Client: The target is an acylphosphatase from a Thermoplasmata archaeon: MTASGRVDEVGVRLVFTGRVQGVYFRMNTKEEALRLGLRGWVRNLPDGRVEAWVEGDRRAVGQLLEYCQGDIPNAQVDMVDMEEGTISGDYPSFEIRM

The starting binder is a nanobody, numbered sequentially along its chain: QVQLQESGGGLVQAGGSLRLSCAASGRTSSIQAMGWFRQAPGKEREFVAAITWLLDFTNYADSVKGRFTISRDNAKNTVYLQMNSLKPEDTAVYYCAAIVRLSKTYKASYWGQGTQVTVSS

Structure prediction before any mutation:
Amino acid sequence: MTASGRVDEVGVRLVFTGRVQGVYFRMNTKEEALRLGLRGWVRNLPDGRVEAWVEGDRRAVGQLLEYCQGDIPNAQVDMVDMEEGTISGDYPSFEIRM
Amino acid sequence: QVQLQESGGGLVQAGGSLRLSCAASGRTSSIQAMGWFRQAPGKEREFVAAITWLLDFTNYADSVKGRFTISRDNAKNTVYLQMNSLKPEDTAVYYCAAIVRLSKTYKASYWGQGTQVTVSS
Repeated sequence: MTASGRVDEVGVRLVFTGRVQGVYFRMNTKEEALRLGLRGWVRNLPDGRVEAWVEGDRRAVGQLLEYCQGDIPNAQVDMVDMEEGTISGDYPSFEIRM
Repeated sequence: QVQLQESGGGLVQAGGSLRLSCAASGRTSSIQAMGWFRQAPGKEREFVAAITWLLDFTNYADSVKGRFTISRDNAKNTVYLQMNSLKPEDTAVYYCAAIVRLSKTYKASYWGQGTQVTVSS
């Protein structure tokens, strides 16, 4: 028997709007992404938002999104923009990008 | 530009079950999440449940956790709400919502016309 979706990876671009810079948002995002086995990067944008590219298991990506919206101390996420993209294979780990 | 069609409402005894459906059509590629809100007579519309389109991430109002389950069928652009252990206080018009930008409140961009759920004791 085969259970479709068990090898079910996704790549998504996330943009977080709110109080997300100067509150260790990127560091907390990286730590949780690594715990979840996710790959990609997170960076501050010049306009005050935070952008991430996240690849890996679909459920784990959802868990990271939930964590970032509600569990990062002193941060407040007001909006998230999400867009599916193509997994590139170029990210061996998860990094803060400048 | 997105149309939402609910179905599955009706009259049911307390303790019973209903399954609501909501089919999305039109420019559905912009949808990030779909969900359900409800409005009882004389009350404000309140959040019930939502599911993200891409990630299957779900959220529920505290009052329905453990009794209601939201799910989706990607091929049909349809979201479902399985409502079990229904109580008279679940009586309301249930509205399907489509969300094009995620927020903590699941602010809806498009609404369905609503379907009545009535739970009798």

Where does it sit?

Consultant: Across a helix and the neighboring strands. The binder's CDR2 loop lays Leu54 on target Val10, Val12, Met82 and Glu84, with a backbone hydrogen bond to Arg58. Along the helix, binder Leu55 meets target Val61 and Gly62, and binder Phe57 meets Glu66. In CDR3, Arg101 forms a salt bridge with target Asp81, and Leu102 pairs backbones with target Val80. These structures and all binding effects are computed; no binder here has been made or tested.

Client: With that binder as the baseline, what do Thr52 to Ile and Leu55 to Val do in CDR2?

Consultant: The pair is predicted to be advantageous and becomes the baseline. Thr52 has no stable contact, whereas the more hydrophobic Ile reaches target Leu65. The shorter Val55 keeps target Val61 and Gly62 but loses Met82, and binder Asp56 settles against target Arg58. Neither mutation can be credited alone.

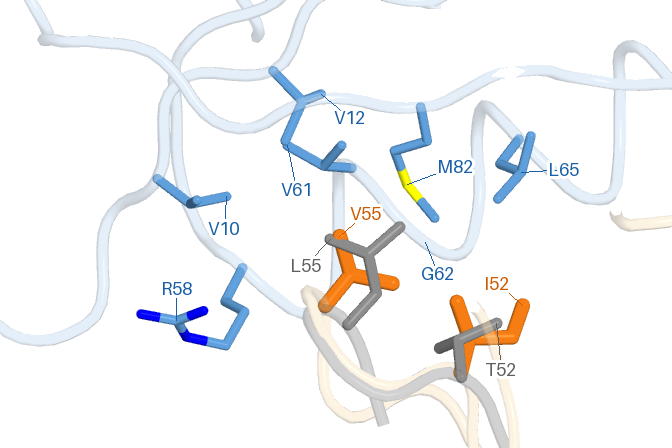
Thr52 to Ile and Leu55 to Val near target Val61, Gly62, Leu65 and Met82, with old side chains gray, new ones orange and target residues blue. In every panel, a dashed line is a polar contact in that particular model; the discussion ignores those that don't recur across predictions.

Client: What about Lys104 to Pro, in CDR3?

Consultant: It is predicted to be advantageous, so the baseline takes it on. Lys lies against target Gly70; Pro rests on Val77 instead, and binder Leu102 gains target Met82. Proline's ring restricts the backbone and may steady the loop beside the target strand.

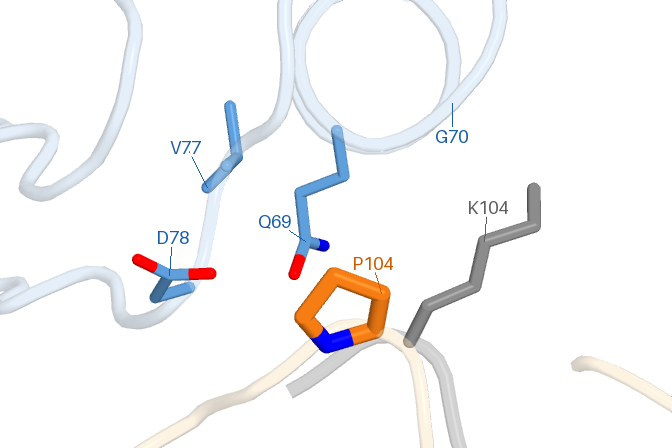
Lys104 to Pro beside target Gln69, Gly70 and Val77.

Client: And Leu102 to Trp, in the same loop?

Consultant: That is predicted to be damaging, and Leu stays. Trp retains the target's Val80 backbone bond and Met82 contact while adding packing on Leu65, Gln69 and Val80. However, binder Leu54 loses target Val10, and binder Arg72 approaches the like-charged target Arg58. The bulky ring may gain its contacts by disturbing the fit elsewhere.

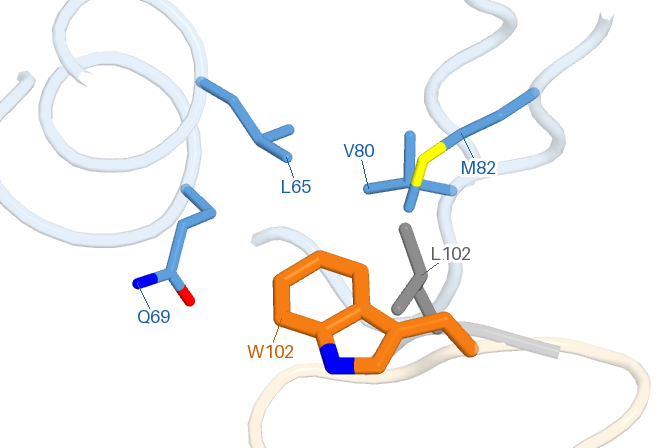
Leu102 to Trp among target Leu65, Gln69, Val80 and Met82.

Client: Suppose a mutant combines Val55 to Leu, Asp56 to Gln and Ser103 to Thr?

Consultant: Together they are predicted to be advantageous, and all three enter the baseline. Leu55 trades target Gly62 for the hydrophobic Met82. Gln56 lies against target Arg58, which Asp by now only grazes. Thr103, like Ser, makes only glancing contact, and binder Pro104 loses its packing on target Val77. The CDR2 contacts may explain the gain, but the effects are not separated.

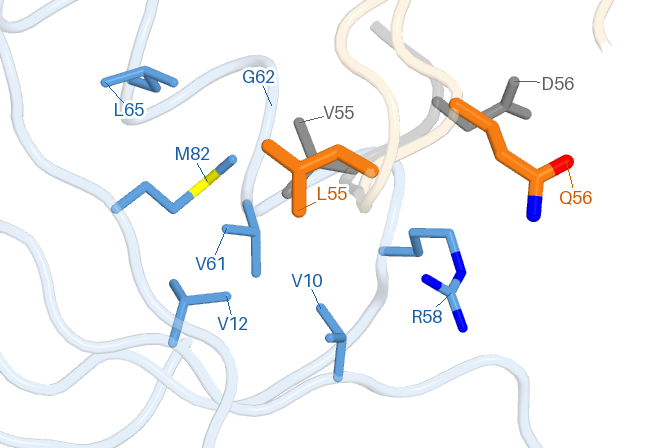
Val55 to Leu and Asp56 to Gln near target Arg58, Val61 and Met82.

Client: How does Leu55 to Asp fare?

Consultant: It is predicted to be severely damaging, so the baseline stands. Leu sits on target Val61 and Met82; with Asp, the binder has no reliable placement. This nonpolar patch accepts Leu or Val, and burying a charge there is probably costly.

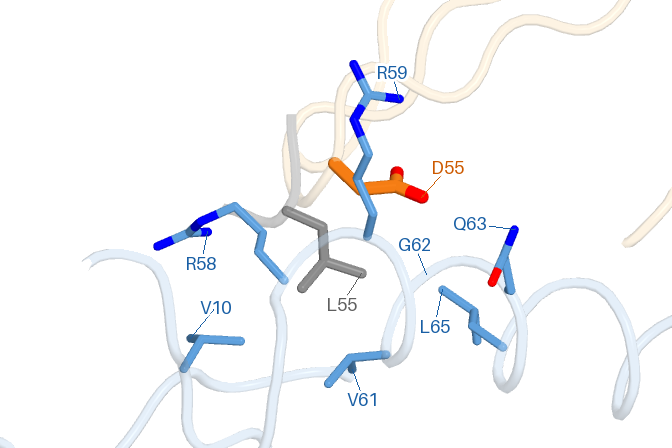
Leu55 to Asp near target Arg58, Val61 and Gly62.

Client: What happens with Phe57 to Pro, further along CDR2?

Consultant: The prediction is that it is highly damaging, and Phe remains. Its ring covers Gly62, Gln63 and Glu66 on the target helix, plausibly using the space that glycine leaves open. Pro makes no lasting contact, and the binder docks differently. Either the lost ring or a constrained backbone could be responsible.

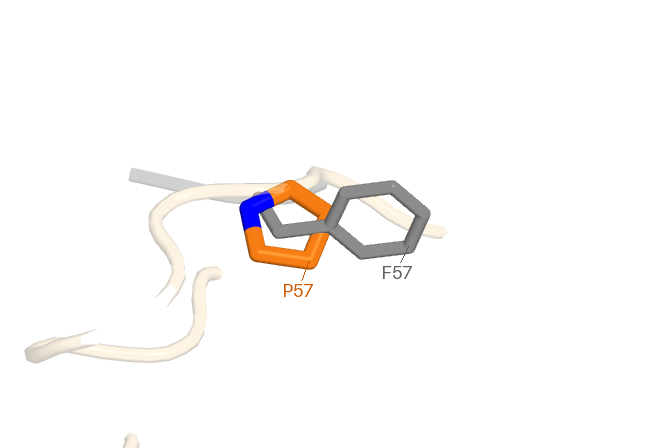
Phe57 to Pro, with the old binder laid onto the new pose and no target residue close enough to draw.

Client: And Phe57 to Pro together with Ile52 to Leu?

Consultant: This too is predicted to be severely damaging and is not adopted. Position 52 loses its light touch on target Leu65 and Met82, position 57 leaves the helix, and the pose again differs. Pro57 does similar harm alone, so this says little about Leu52.

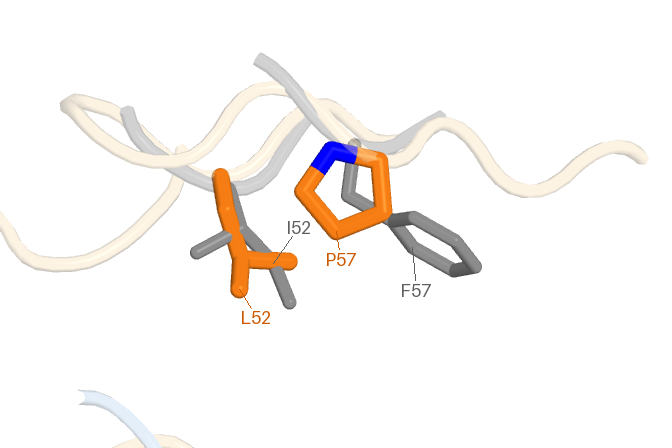
Phe57 to Pro and Ile52 to Leu, with the old binder overlaid on the new pose and no target residue near enough to show.

Client: What does Leu54 to Gly do?

Consultant: It is predicted to be very damaging, leaving the baseline unchanged. The backbone hydrogen bond to target Arg58 survives, but all packing on Val10, Val12, Met82 and Glu84 goes. That suggests the side chain's coverage of this largely hydrophobic patch is central.

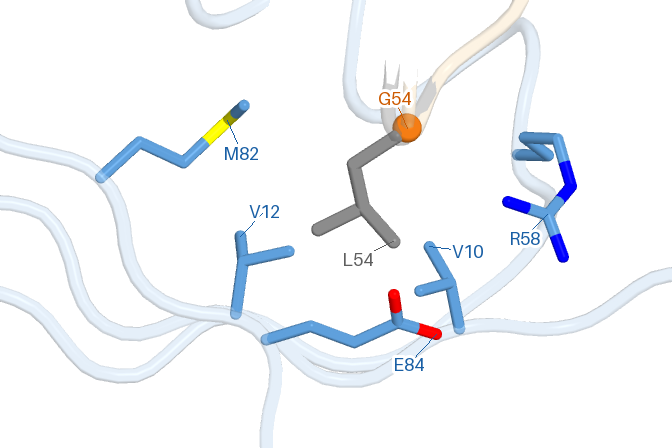
Leu54 to Gly beside target Val10, Val12, Arg58, Met82 and Glu84.

Client: In CDR3, what about Thr103 to Val?

Consultant: Though similar in shape, Val is predicted to be highly damaging and is dropped. Thr only brushes target Gln69 and Asp78, yet the mutant cannot be placed with confidence. The contacts don't explain this; perhaps the hydroxyl suits these polar surroundings or supports the loop.

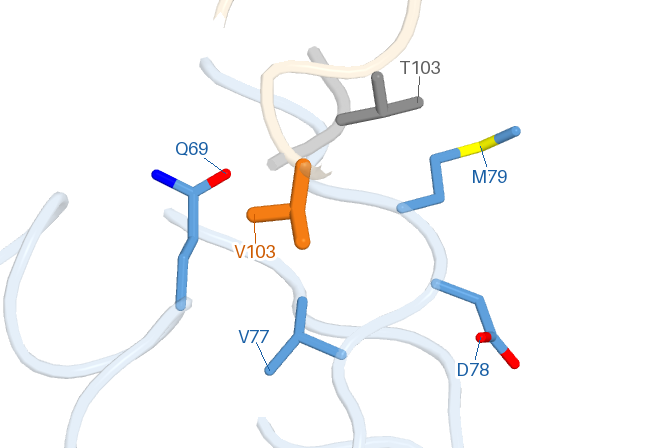
Thr103 to Val near target Gln69, Asp78 and Met79.

Client: And Ile52 to Leu by itself?

Consultant: It is predicted to be damaging, so Ile is retained. Ile skims target Leu65 and Met82, whereas Leu skims only Leu65, and binder Leu102 also comes off Met82. Ile's branch near the backbone may fit better between the loops, though the contact changes are small.

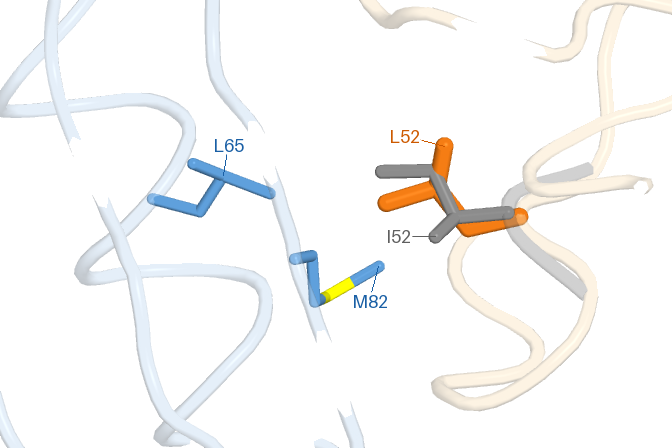
Ile52 to Leu beside target Leu65 and Met82.

Client: How about Leu102 to Ser with Pro104 to Ile?

Consultant: The combination is predicted to be severely damaging and is not kept. In the baseline, Leu102 holds target Val80 and Met82, while Pro104 lies lightly by Val77. The mutant has no dependable pose. It gives up both a hydrophobic side chain and a backbone restraint, and either might matter.

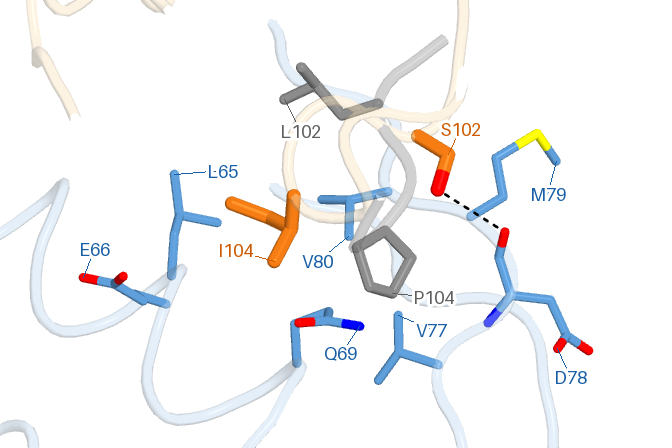
Leu102 to Ser and Pro104 to Ile near target Gln69, Val77 and Val80.

Client: What of Gln56 to Met with Arg101 to Leu?

Consultant: That mutant is predicted to be very damaging, and the baseline holds. Met56 still meets target Arg58, but Leu101 exchanges the Asp81 salt bridge and Met79 packing for contact with Asp78. The binder shifts: its Arg27 and Ser29 take over target Asp81, while its Leu54 loses target Val10, Met82 and Glu84. Removing Arg101 is the likelier cause, though it is not isolated.

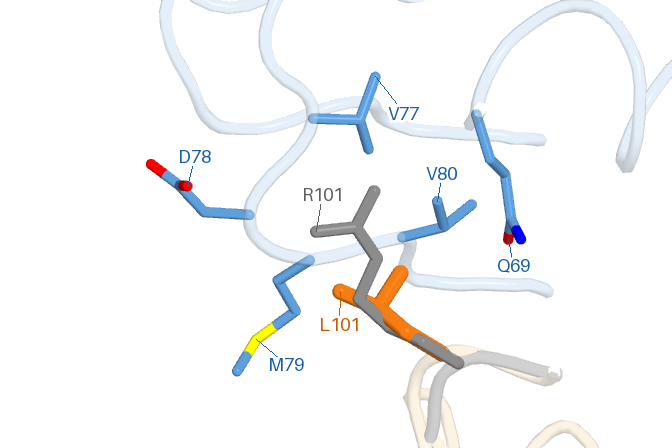
Arg101 to Leu near target Asp78, Met79 and Val80, with the old binder laid onto the new pose.

Client: And Ile52 to Phe, Leu54 to Phe and Asn59 to Gly, all in CDR2?

Consultant: The set is predicted to be highly damaging, and none is carried forward. No credible pose emerges. Two rings may crowd the space around target Met82, and Gly cannot reproduce the side chain of Asn59, which hydrogen-bonds to target Glu66. The blame cannot be divided.

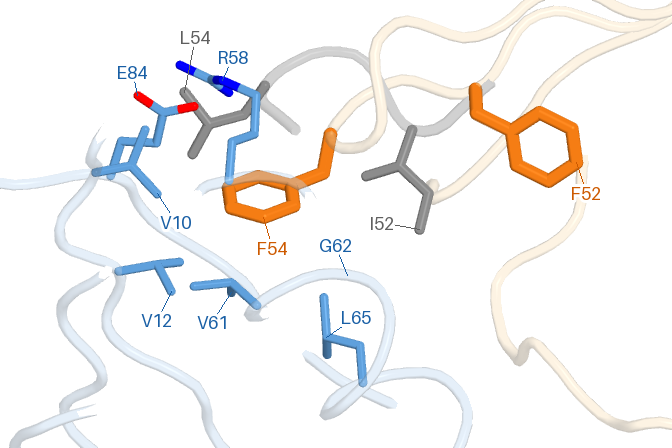
Leu54 to Phe and Ile52 to Phe near target Val10, Val12, Val61 and Leu65.

Client: What does Leu102 to Ile change?

Consultant: It is predicted to be tolerated, with essentially no difference, so the baseline keeps Leu. Ile preserves the backbone bond to target Val80 but loses Met82, suggesting that this packing is dispensable when the side chain stays similar in size and character.

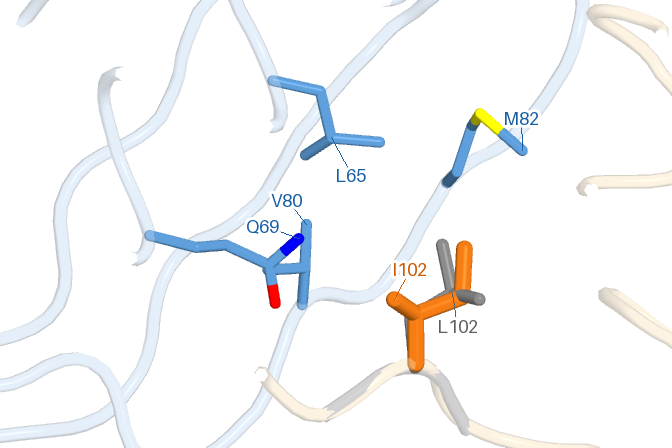
Leu102 to Ile near target Val80 and Met82.

Client: And Leu54 to Glu?

Consultant: Glu is predicted to be damaging, though less so than Gly, and Leu stays. The backbone bond to target Arg58 persists, but the hydrophobic packing disappears and a negative charge sits near target Glu84. Both probably count against it.

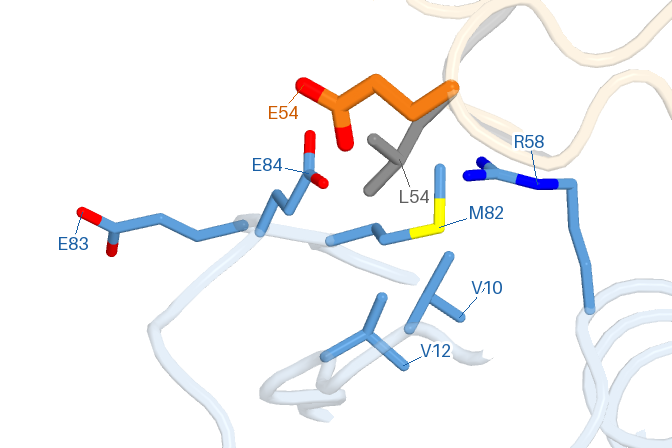
Leu54 to Glu beside target Val10, Arg58, Met82 and Glu84.

Client: What about Thr103 to Ser?

Consultant: This reversal is predicted to be advantageous and joins the baseline. Where Thr only grazes the target, Ser nestles against Met79, and binder Pro104 regains target Val77. Shedding a methyl while keeping the hydroxyl may let the loop sit closer. It also suggests that the earlier triple mutant gained despite Thr103.

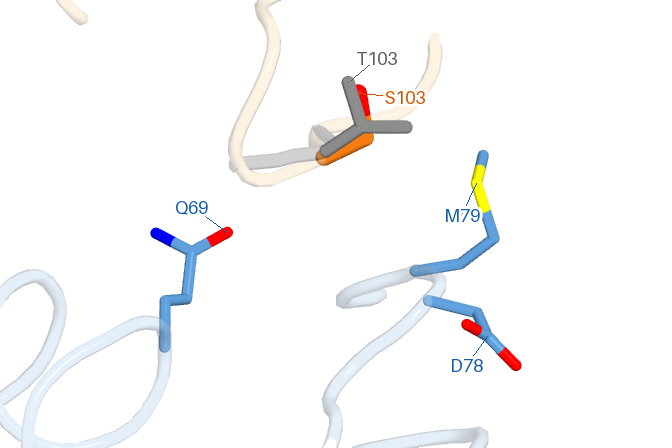
Thr103 to Ser beside target Gln69, Asp78 and Met79.

Client: Which design comes out best overall?

Consultant: That one, which is predicted to bind far better than the start, with a confidently modelled interface. Its net mutations are Thr52 to Ile, Asp56 to Gln and Lys104 to Pro.

Its sequence is: QVQLQESGGGLVQAGGSLRLSCAASGRTSSIQAMGWFRQAPGKEREFVAAIIWLLQFTNYADSVKGRFTISRDNAKNTVYLQMNSLKPEDTAVYYCAAIVRLSPTYKASYWGQGTQVTVSS

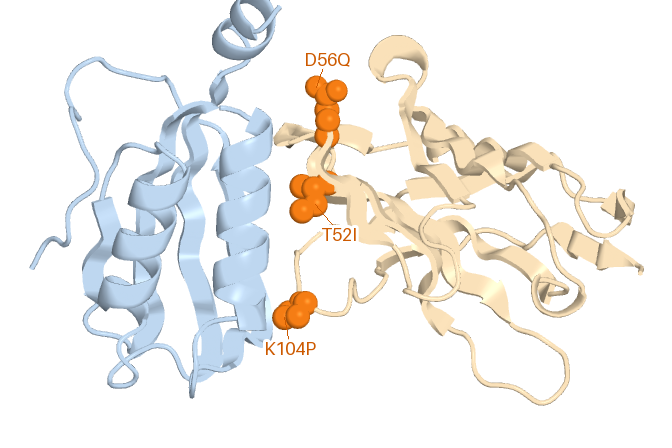
The final complex, with the target pale blue, the binder pale orange and side chains that differ from the start as orange spheres.

Client: So what does this target want from a binder?

Consultant: In CDR2, the predictions favor Leu54 and Leu55 over the target's hydrophobic Val10, Val61 and Met82, and Phe57 against the helix at Gly62. They prefer Ile to Leu at 52. Gln56 rests on target Arg58, though its own contribution is uncertain.

In CDR3, they favor Arg101 opposite target Asp81, Leu or Ile at 102 with its backbone paired to target Val80, a small hydroxyl-bearing Ser103 by target Met79, and Pro104 on target Val77.

They disfavor acidic side chains at binder positions 54 and 55, Gly at 54, Pro at 57, Trp at 102 and Val at 103.